Scientist: The target is the protein component of bacterial ribonuclease P, the enzyme that trims precursor tRNAs. The binder is a 90-residue minibinder.

Target sequence: MEADGIGREEGQEVGAGAHARRFPKAERLRRSGDIQLVLSRGSRHSLGGMQLLTAERPGRAGTRAGFIVKRKLGCACMRNLMKRRMREAYRDVKHRLGPGRDLVVSATAVLDYKAVRRNLEELLARSGAIENHGKPE

Starting binder: DEDEYLKMILKLMDAAEEAYEEGLSFEDTIELAGLKAEPYDLEEANEKRKNWNEILEKGDFDVDVSDDMEKIAFVDEDGNVLAAFKVINQ

Predicted starting complex, target first:
Amino acid sequence: MEADGIGREEGQEVGAGAHARRFPKAERLRRSGDIQLVLSRGSRHSLGGMQLLTAERPGRAGTRAGFIVKRKLGCACMRNLMKRRMREAYRDVKHRLGPGRDLVVSATAVLDYKAVRRNLEELLARSGAIENHGKPE
Amino acid sequence: DEDEYLKMILKLMDAAEEAYEEGLSFEDTIELAGLKAEPYDLEEANEKRKNWNEILEKGDFDVDVSDDMEKIAFVDEDGNVLAAFKVINQ
Repeated sequence: MEADGIGREEGQEVGAGAHARRFPKAERLRRSGDIQLVLSRGSRHSLGGMQLLTAERPGRAGTRAGFIVKRKLGCACMRNLMKRRMREAYRDVKHRLGPGRDLVVSATAVLDYKAVRRNLEELLARSGAIENHGKPE
Repeated sequence: DEDEYLKMILKLMDAAEEAYEEGLSFEDTIELAGLKAEPYDLEEANEKRKNWNEILEKGDFDVDVSDDMEKIAFVDEDGNVLAAFKVINQ
């Protein structure tokens, strides 16, 4: 069961700390049909080795998010780590989300948490899912 | 094979969602995903999967696939293995 990069590796750093905020089942985009709809018809934004695809869900109360990585991103341990980093970054910012959308967040490069968090916030702002309060200059 | 990797993960996630709705066993869930499986390590796998219904209800898991695509695991948000199996090649 402890095989080839499956599960958490000792010493891996993910995010900033303990998580009090829930990411409940209803906020997760998990059905392949729903994900494929976002991938095929959603608006795509790319930044720094990450992509965000969005599809609006008028009349829906909440936003749902799914997280995917490509096999070629790296070994199993890196793929798992990147998905965890994306989920952690999302949990840290989801309180700022506007009206209901289906989101797919993907990675094409291995990034540390700081880069994931920065890129995700900017991608969400570009997509209109959160308000962009200014660009660093 | 990039498409195959993602398709396998999505099939397993779909199967897990349906398994929760239908009350399916771990083994039936894997068969629903179109995979043939044997216990990865019978004693460890059996210990983890006896809570399969609780894993499905909580719903905060993801799917990890080994580099050789022979070993698959449902993992929690911290990366702990919740249930695992070995794919039988056809």

What is the site like?

Colleague: It is strongly basic, lined by target Arg28, Arg30, Arg71, Arg79, Lys83, Arg87 and Arg91, with nonpolar patches at Ile6 and around Ile35 and Ile68. The binder meets it mainly through its first helix, first strand and loops. All structures and outcomes here are computed predictions, untested by experiment.

Scientist: Binder Asp62 forms salt bridges with target Lys83 and Arg87, and binder Glu77 with target Arg28 and Arg91. What comes of Asp62 to Ser with Glu77 to Lys?

Colleague: That mutant is expected to be a much weaker binder than the start, which remains our baseline, the best design so far. No reliable bound arrangement emerges. Removing acids and adding a positive charge probably suits this basic surface poorly, though the swaps can't be judged separately.

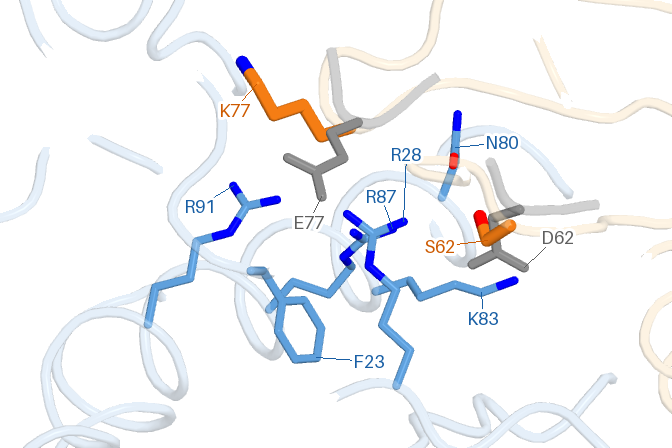
Binder Glu77 to Lys and Asp62 to Ser near target Arg28, Lys83, Arg87 and Arg91, with old side chains gray, new ones orange and target residues blue. Each close-up shows one of several predicted models, with close polar atoms joined by dashes; the text counts only contacts that most of the models share.

Scientist: Binder Asp64, on the first strand, touches target Ile6 and hydrogen-bonds to target Asn80 and the Gly7 backbone. What about Asp64 to Tyr?

Colleague: A weaker binder is expected. The ring rests against target Ala76 and Asn80, but the hydrogen bonds and the Ile6 contact disappear. This spot seems to prefer a compact polar group.

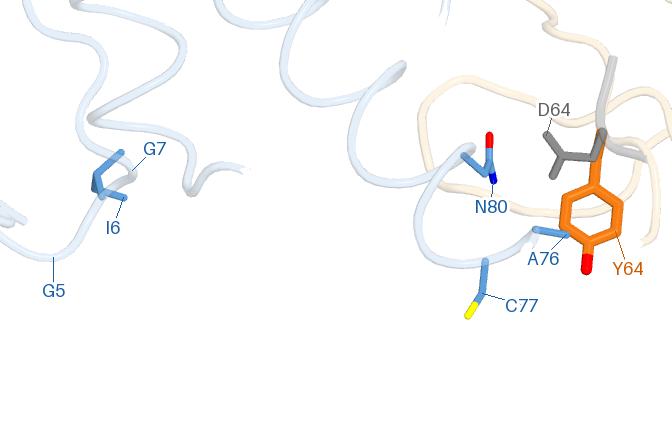
Binder Asp64 to Tyr, with target Ile6, Gly7, Ala76 and Asn80.

Scientist: Next door, binder Val63 hydrogen-bonds through its backbone to target Lys83. How does Val63 to Glu fare?

Colleague: It is expected to be a far weaker binder, and it can't be placed on the target with confidence. Valine favors strands, so it may hold the backbone in shape for that bond. An extra acid doesn't automatically help against a basic site.

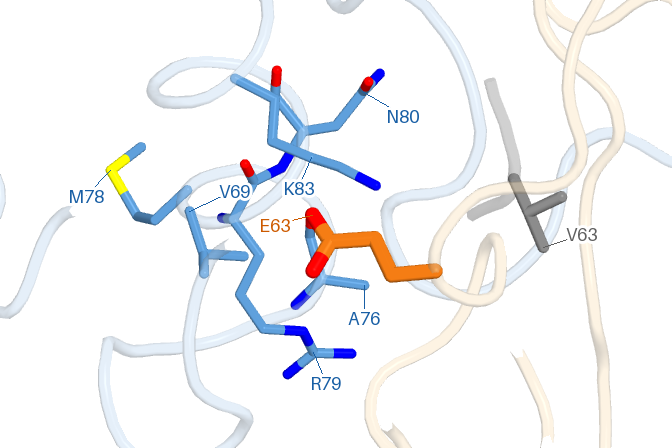
Binder Val63 to Glu, laid onto the earlier design's pose, near target Arg79, Asn80 and Lys83.

Scientist: Suppose Asp64 to Tyr, beside target Ile6, Gly7 and Asn80, comes with Met8 to Phe, at a first-helix position with no lasting target contact.

Colleague: The pair is expected to bind more weakly than the baseline. Binder Phe8 doesn't engage the target either, and Tyr64 only leans on target Asn80. The tyrosine is the likely cause, given its similar result alone.

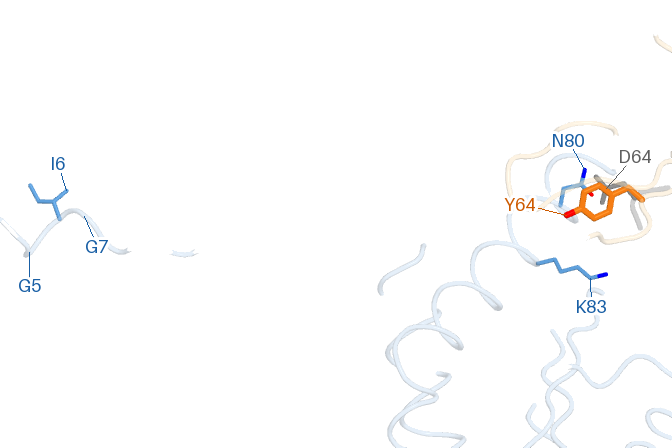
Binder Asp64 to Tyr beside target Ile6, Gly7, Asn80 and Lys83.

Scientist: Binder Leu10, also on the first helix, lies against target Ser32. What does Leu10 to Phe do?

Colleague: This mutant is expected to be a stronger binder. Phe10 keeps the Ser32 contact and reaches target Ile35, so the larger ring probably covers more nonpolar surface. The baseline now carries Phe10.

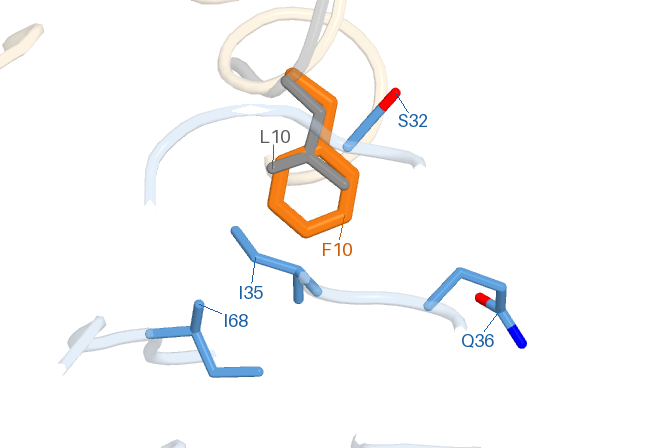
Binder Leu10 to Phe, with target Ser32, Ile35, Gln36 and Ile68.

Scientist: In the binder's loops, Asp60 grazes target Arg28, and Ser66 touches target Ile6. What about Asp60 to Leu with Ser66 to Pro?

Colleague: Expect a much weaker binder. It shifts on the target, with Leu60 making no lasting contact and Pro66 only brushing target Arg71, Ala76 and Arg79. The backbone bond from binder Gly59 to target Arg30 also goes. Either swap could distort the loops flanking the first strand.

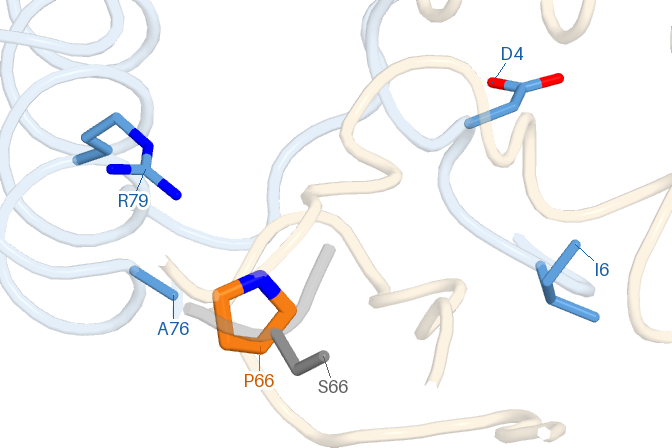
Binder Ser66 to Pro near target Asp4, Ile6, Ala76 and Arg79.

Scientist: Binder Tyr5, on the first helix, nestles against target Val69, Lys70, Arg71 and Arg79. And Tyr5 to Phe?

Colleague: It is expected to be a far weaker binder. The ring keeps Arg71 and Arg79 but leaves Val69 and Lys70, and binder Asp64 loses its bond to target Asn80. The hydroxyl may help seat the ring, since Tyr5 hydrogen-bonds to target Arg79 in the starting complex.

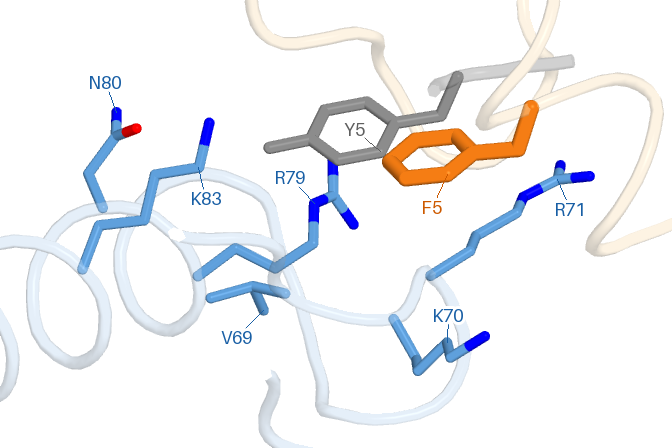
Binder Tyr5 to Phe among target Val69, Lys70, Arg71 and Arg79.

Scientist: Back on the first strand, binder Asp62 pairs with target Lys83 and Arg87. What happens with Asp62 to Lys alone?

Colleague: Much weaker binding is predicted, with no dependable placement. Lysine would put a positive charge beside those basic partners, so repulsion probably replaces attraction.

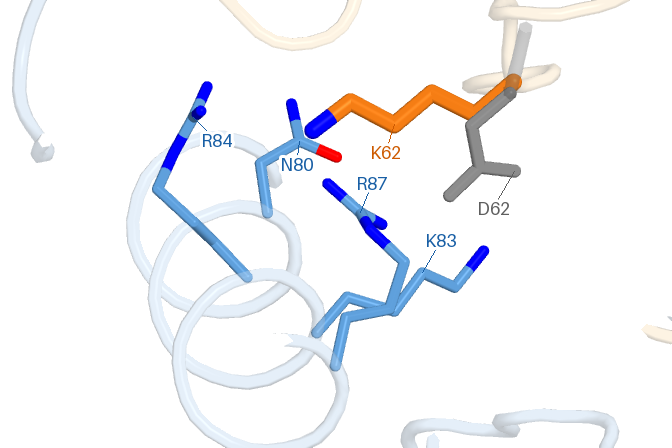
Binder Asp62 to Lys, with target Asn80, Lys83, Arg84 and Arg87.

Scientist: Take Tyr5 to Gln with Tyr40 to Met. Binder Tyr5 has those contacts around target Arg71 and Arg79, while Tyr40, on the third helix, has no regular target partner.

Colleague: The result is expected to be a far weaker binder, and its position on the target is uncertain. Glutamine is polar but lacks the ring, so position 5 may need both ring and hydroxyl. Met40 could also contribute by disturbing the binder's fold.

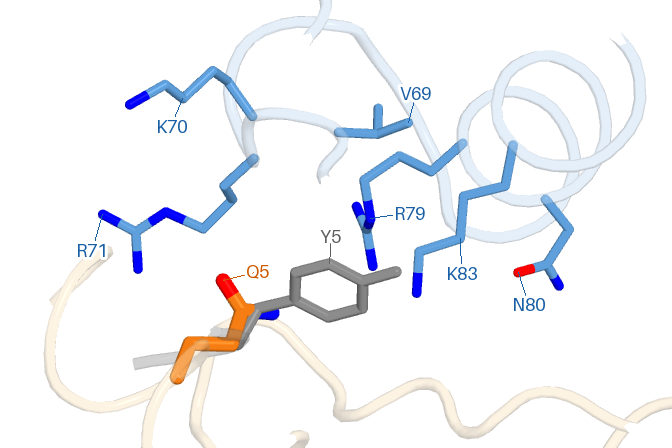
Binder Tyr5 to Gln near target Val69, Lys70, Arg71 and Arg79.

Scientist: Binder Met69, in a loop, rests on target Arg71. How about Met69 to Gln?

Colleague: A much weaker binder is expected. Gln69 still touches Arg71, but binder Tyr5 loses target Val69 and Lys70, and binder Asp64 loses its bond to target Gly7. Methionine may better suit the arginine's hydrocarbon stem, though the local contact hardly explains so large an effect.

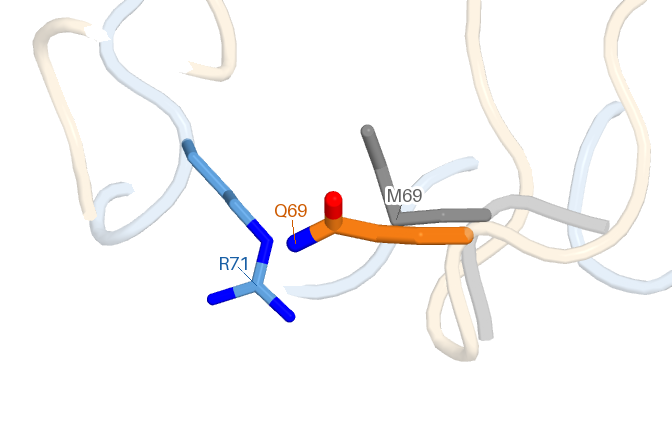
Binder Met69 to Gln beside target Arg71.

Scientist: Binder Asp78, in a loop, skims target Arg8, His19 and Arg84. What if Asp78 to Asn joins Asp64 to Tyr, which replaces the acid bonded to target Gly7 and Asn80?

Colleague: That combination is expected to be a far weaker binder. Asn78 bonds through its backbone to target Arg84, but Tyr64 again trades hydrogen bonds for contact with target Ala76 and Asn80. Binder Val63 also loses its bond to target Lys83. The strand probably sits less well, though each swap's share is unclear.

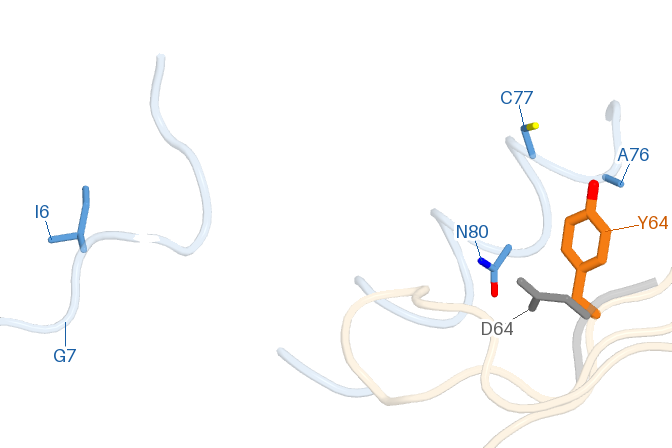
Binder Asp64 to Tyr near target Ile6, Gly7, Ala76 and Asn80.

Scientist: And Met69 to Gln, at the contact with target Arg71, together with Asp78 to Lys, at the fringe of target Arg8, His19 and Arg84?

Colleague: It is expected to be a weaker binder than the baseline. Gln69 now only grazes Arg71, and Lys78 brushes Arg8 and Arg84. The setback is smaller than with Gln69 alone, so Lys78 may compensate somewhat, but the contacts don't show how.

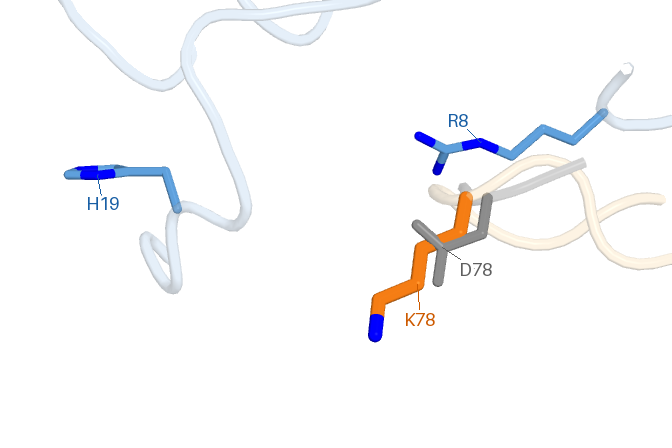
Binder Asp78 to Lys, with target Arg8 and His19.

Scientist: Binder loop residue Asp67 forms a salt bridge with target Arg79, hydrogen-bonds with Arg71 and Ala76, and touches Cys75. What about Asp67 to Ser plus Glu77 to Lys, opposite target Arg28 and Arg91?

Colleague: The prediction is a much weaker binder, with no convincing complex. Both swaps remove acids paired with arginines, so lost charge pairing is the likely reason, without either being singled out.

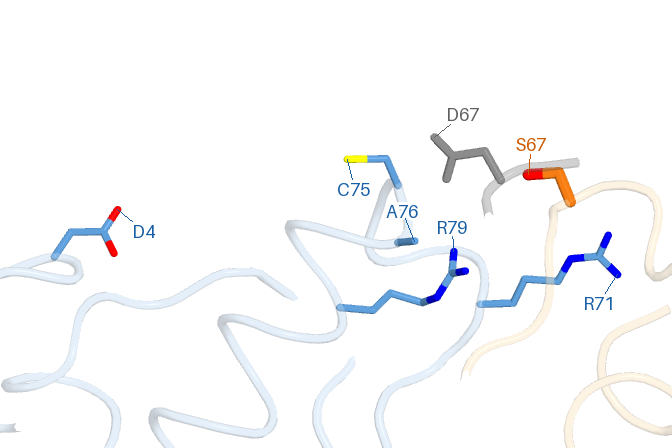
Binder Asp67 to Ser among target Arg71, Cys75, Ala76 and Arg79.

Scientist: Consider Glu77 to Val, at those same salt bridges, with Ala84 to Gly, where the binder's third strand makes no lasting target contact.

Colleague: This one is expected to be a far weaker binder. Val77 touches target Arg91 but can't form salt bridges, and binder Gly59 loses its bond to target Arg30. The missing charge probably matters, and glycine may also loosen the strand.

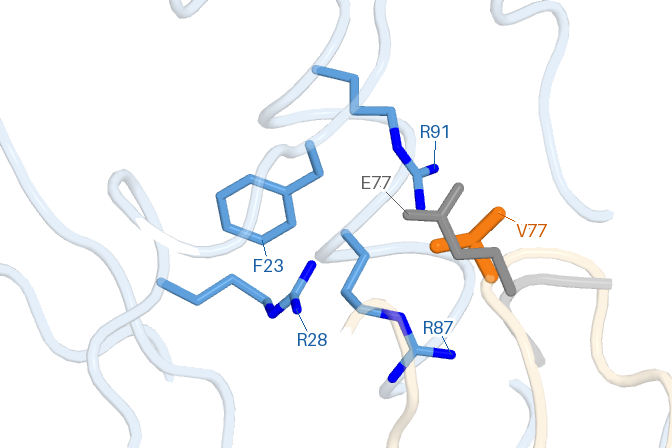
Binder Glu77 to Val near target Phe23, Arg28, Arg87 and Arg91.

Scientist: Binder Glu57, on the third helix, has only a glancing contact with target Lys25. What does Glu57 to Pro give?

Colleague: A much weaker binder, by prediction. Pro57 has no stable target partner, binder Gly59 loses its bond to target Arg30, and binder Tyr5 slips from target Val69 and Lys70. Proline can't donate a backbone hydrogen bond, so it may distort the helix and the following loop.

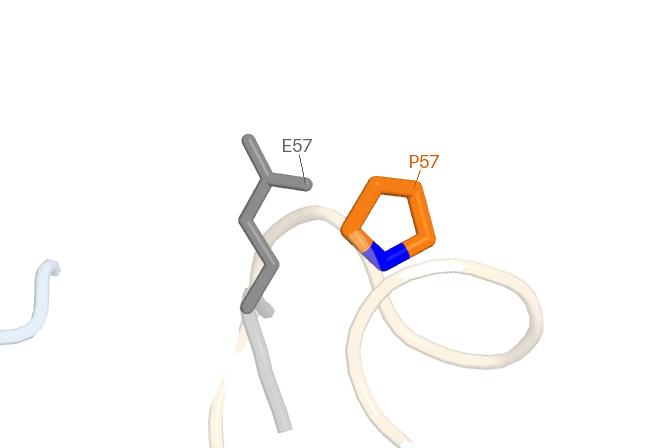
Binder Glu57 to Pro, with the old binder laid onto the new pose and no target residue close enough to draw.

Scientist: What about Asp64 to Asn with Glu77 to Asp? Binder Asp64 meets target Ile6, Gly7 and Asn80, and Glu77 pairs with target Arg28 and Arg91.

Colleague: This mutant is expected to be a stronger binder, and both swaps join the baseline. Asn64 touches target Ile6 and Asn80, bonding to the Ile6 backbone in place of the earlier hydrogen bonds. Asp77 keeps the salt bridges and adds target Arg87, through both charge pairing and a backbone bond. The shorter acid may fit the arginine cluster better, but neither swap can be credited alone.

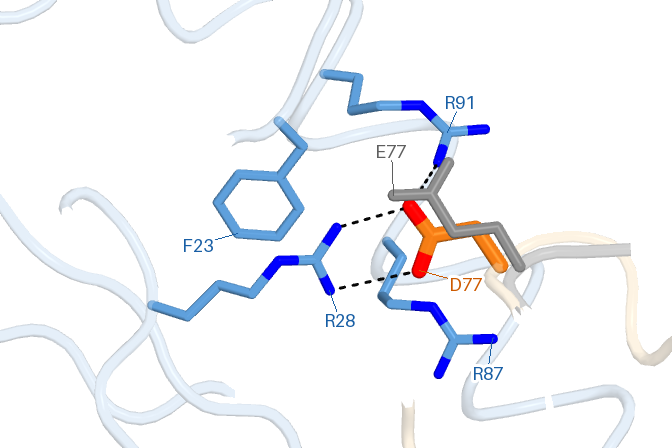
Binder Glu77 to Asp, with target Phe23, Arg28, Arg87 and Arg91.

Scientist: Which design comes out best overall?

Colleague: The one carrying Leu10 to Phe, Asp64 to Asn and Glu77 to Asp. It is expected to be a much stronger binder than the start, and its interface is confidently predicted.

Its sequence: DEDEYLKMIFKLMDAAEEAYEEGLSFEDTIELAGLKAEPYDLEEANEKRKNWNEILEKGDFDVNVSDDMEKIAFVDDDGNVLAAFKVINQ

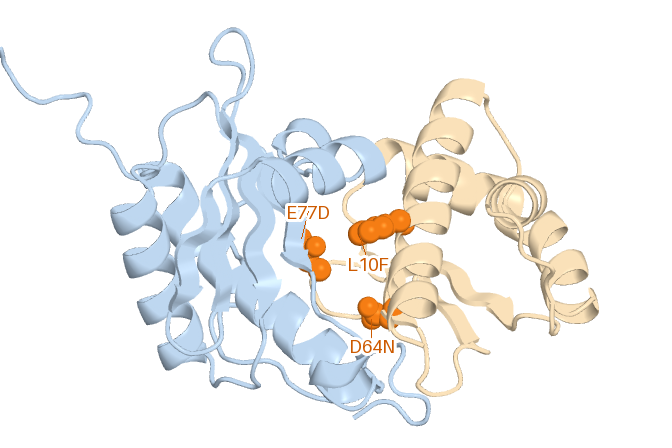
The whole final complex, with the target pale blue, the binder pale orange and side chains that differ from the start as orange spheres.

Scientist: So what does this target want from a binder?

Colleague: The predictions favor well-placed acids: binder Asp62 against target Lys83 and Arg87, Asp67 against Arg79, and Asp77 among Arg28, Arg87 and Arg91. The evidence is clearest for Asp62, the only one of these positions changed alone. On the binder's first helix, they favor Tyr5, hydroxyl included, beside target Arg71 and Arg79, and Phe10 over target Ile35 and Ile68. Binder position 64 suits a small polar side chain that needn't be charged, while Val63 and Met69 are best kept.

They argue against removing or reversing the paired charges, adding an acid at binder position 63, or putting a bulky ring at 64. Proline is disfavored at 57 and possibly at 66, probably because the interface also relies on the binder's backbone hydrogen bonds nearby.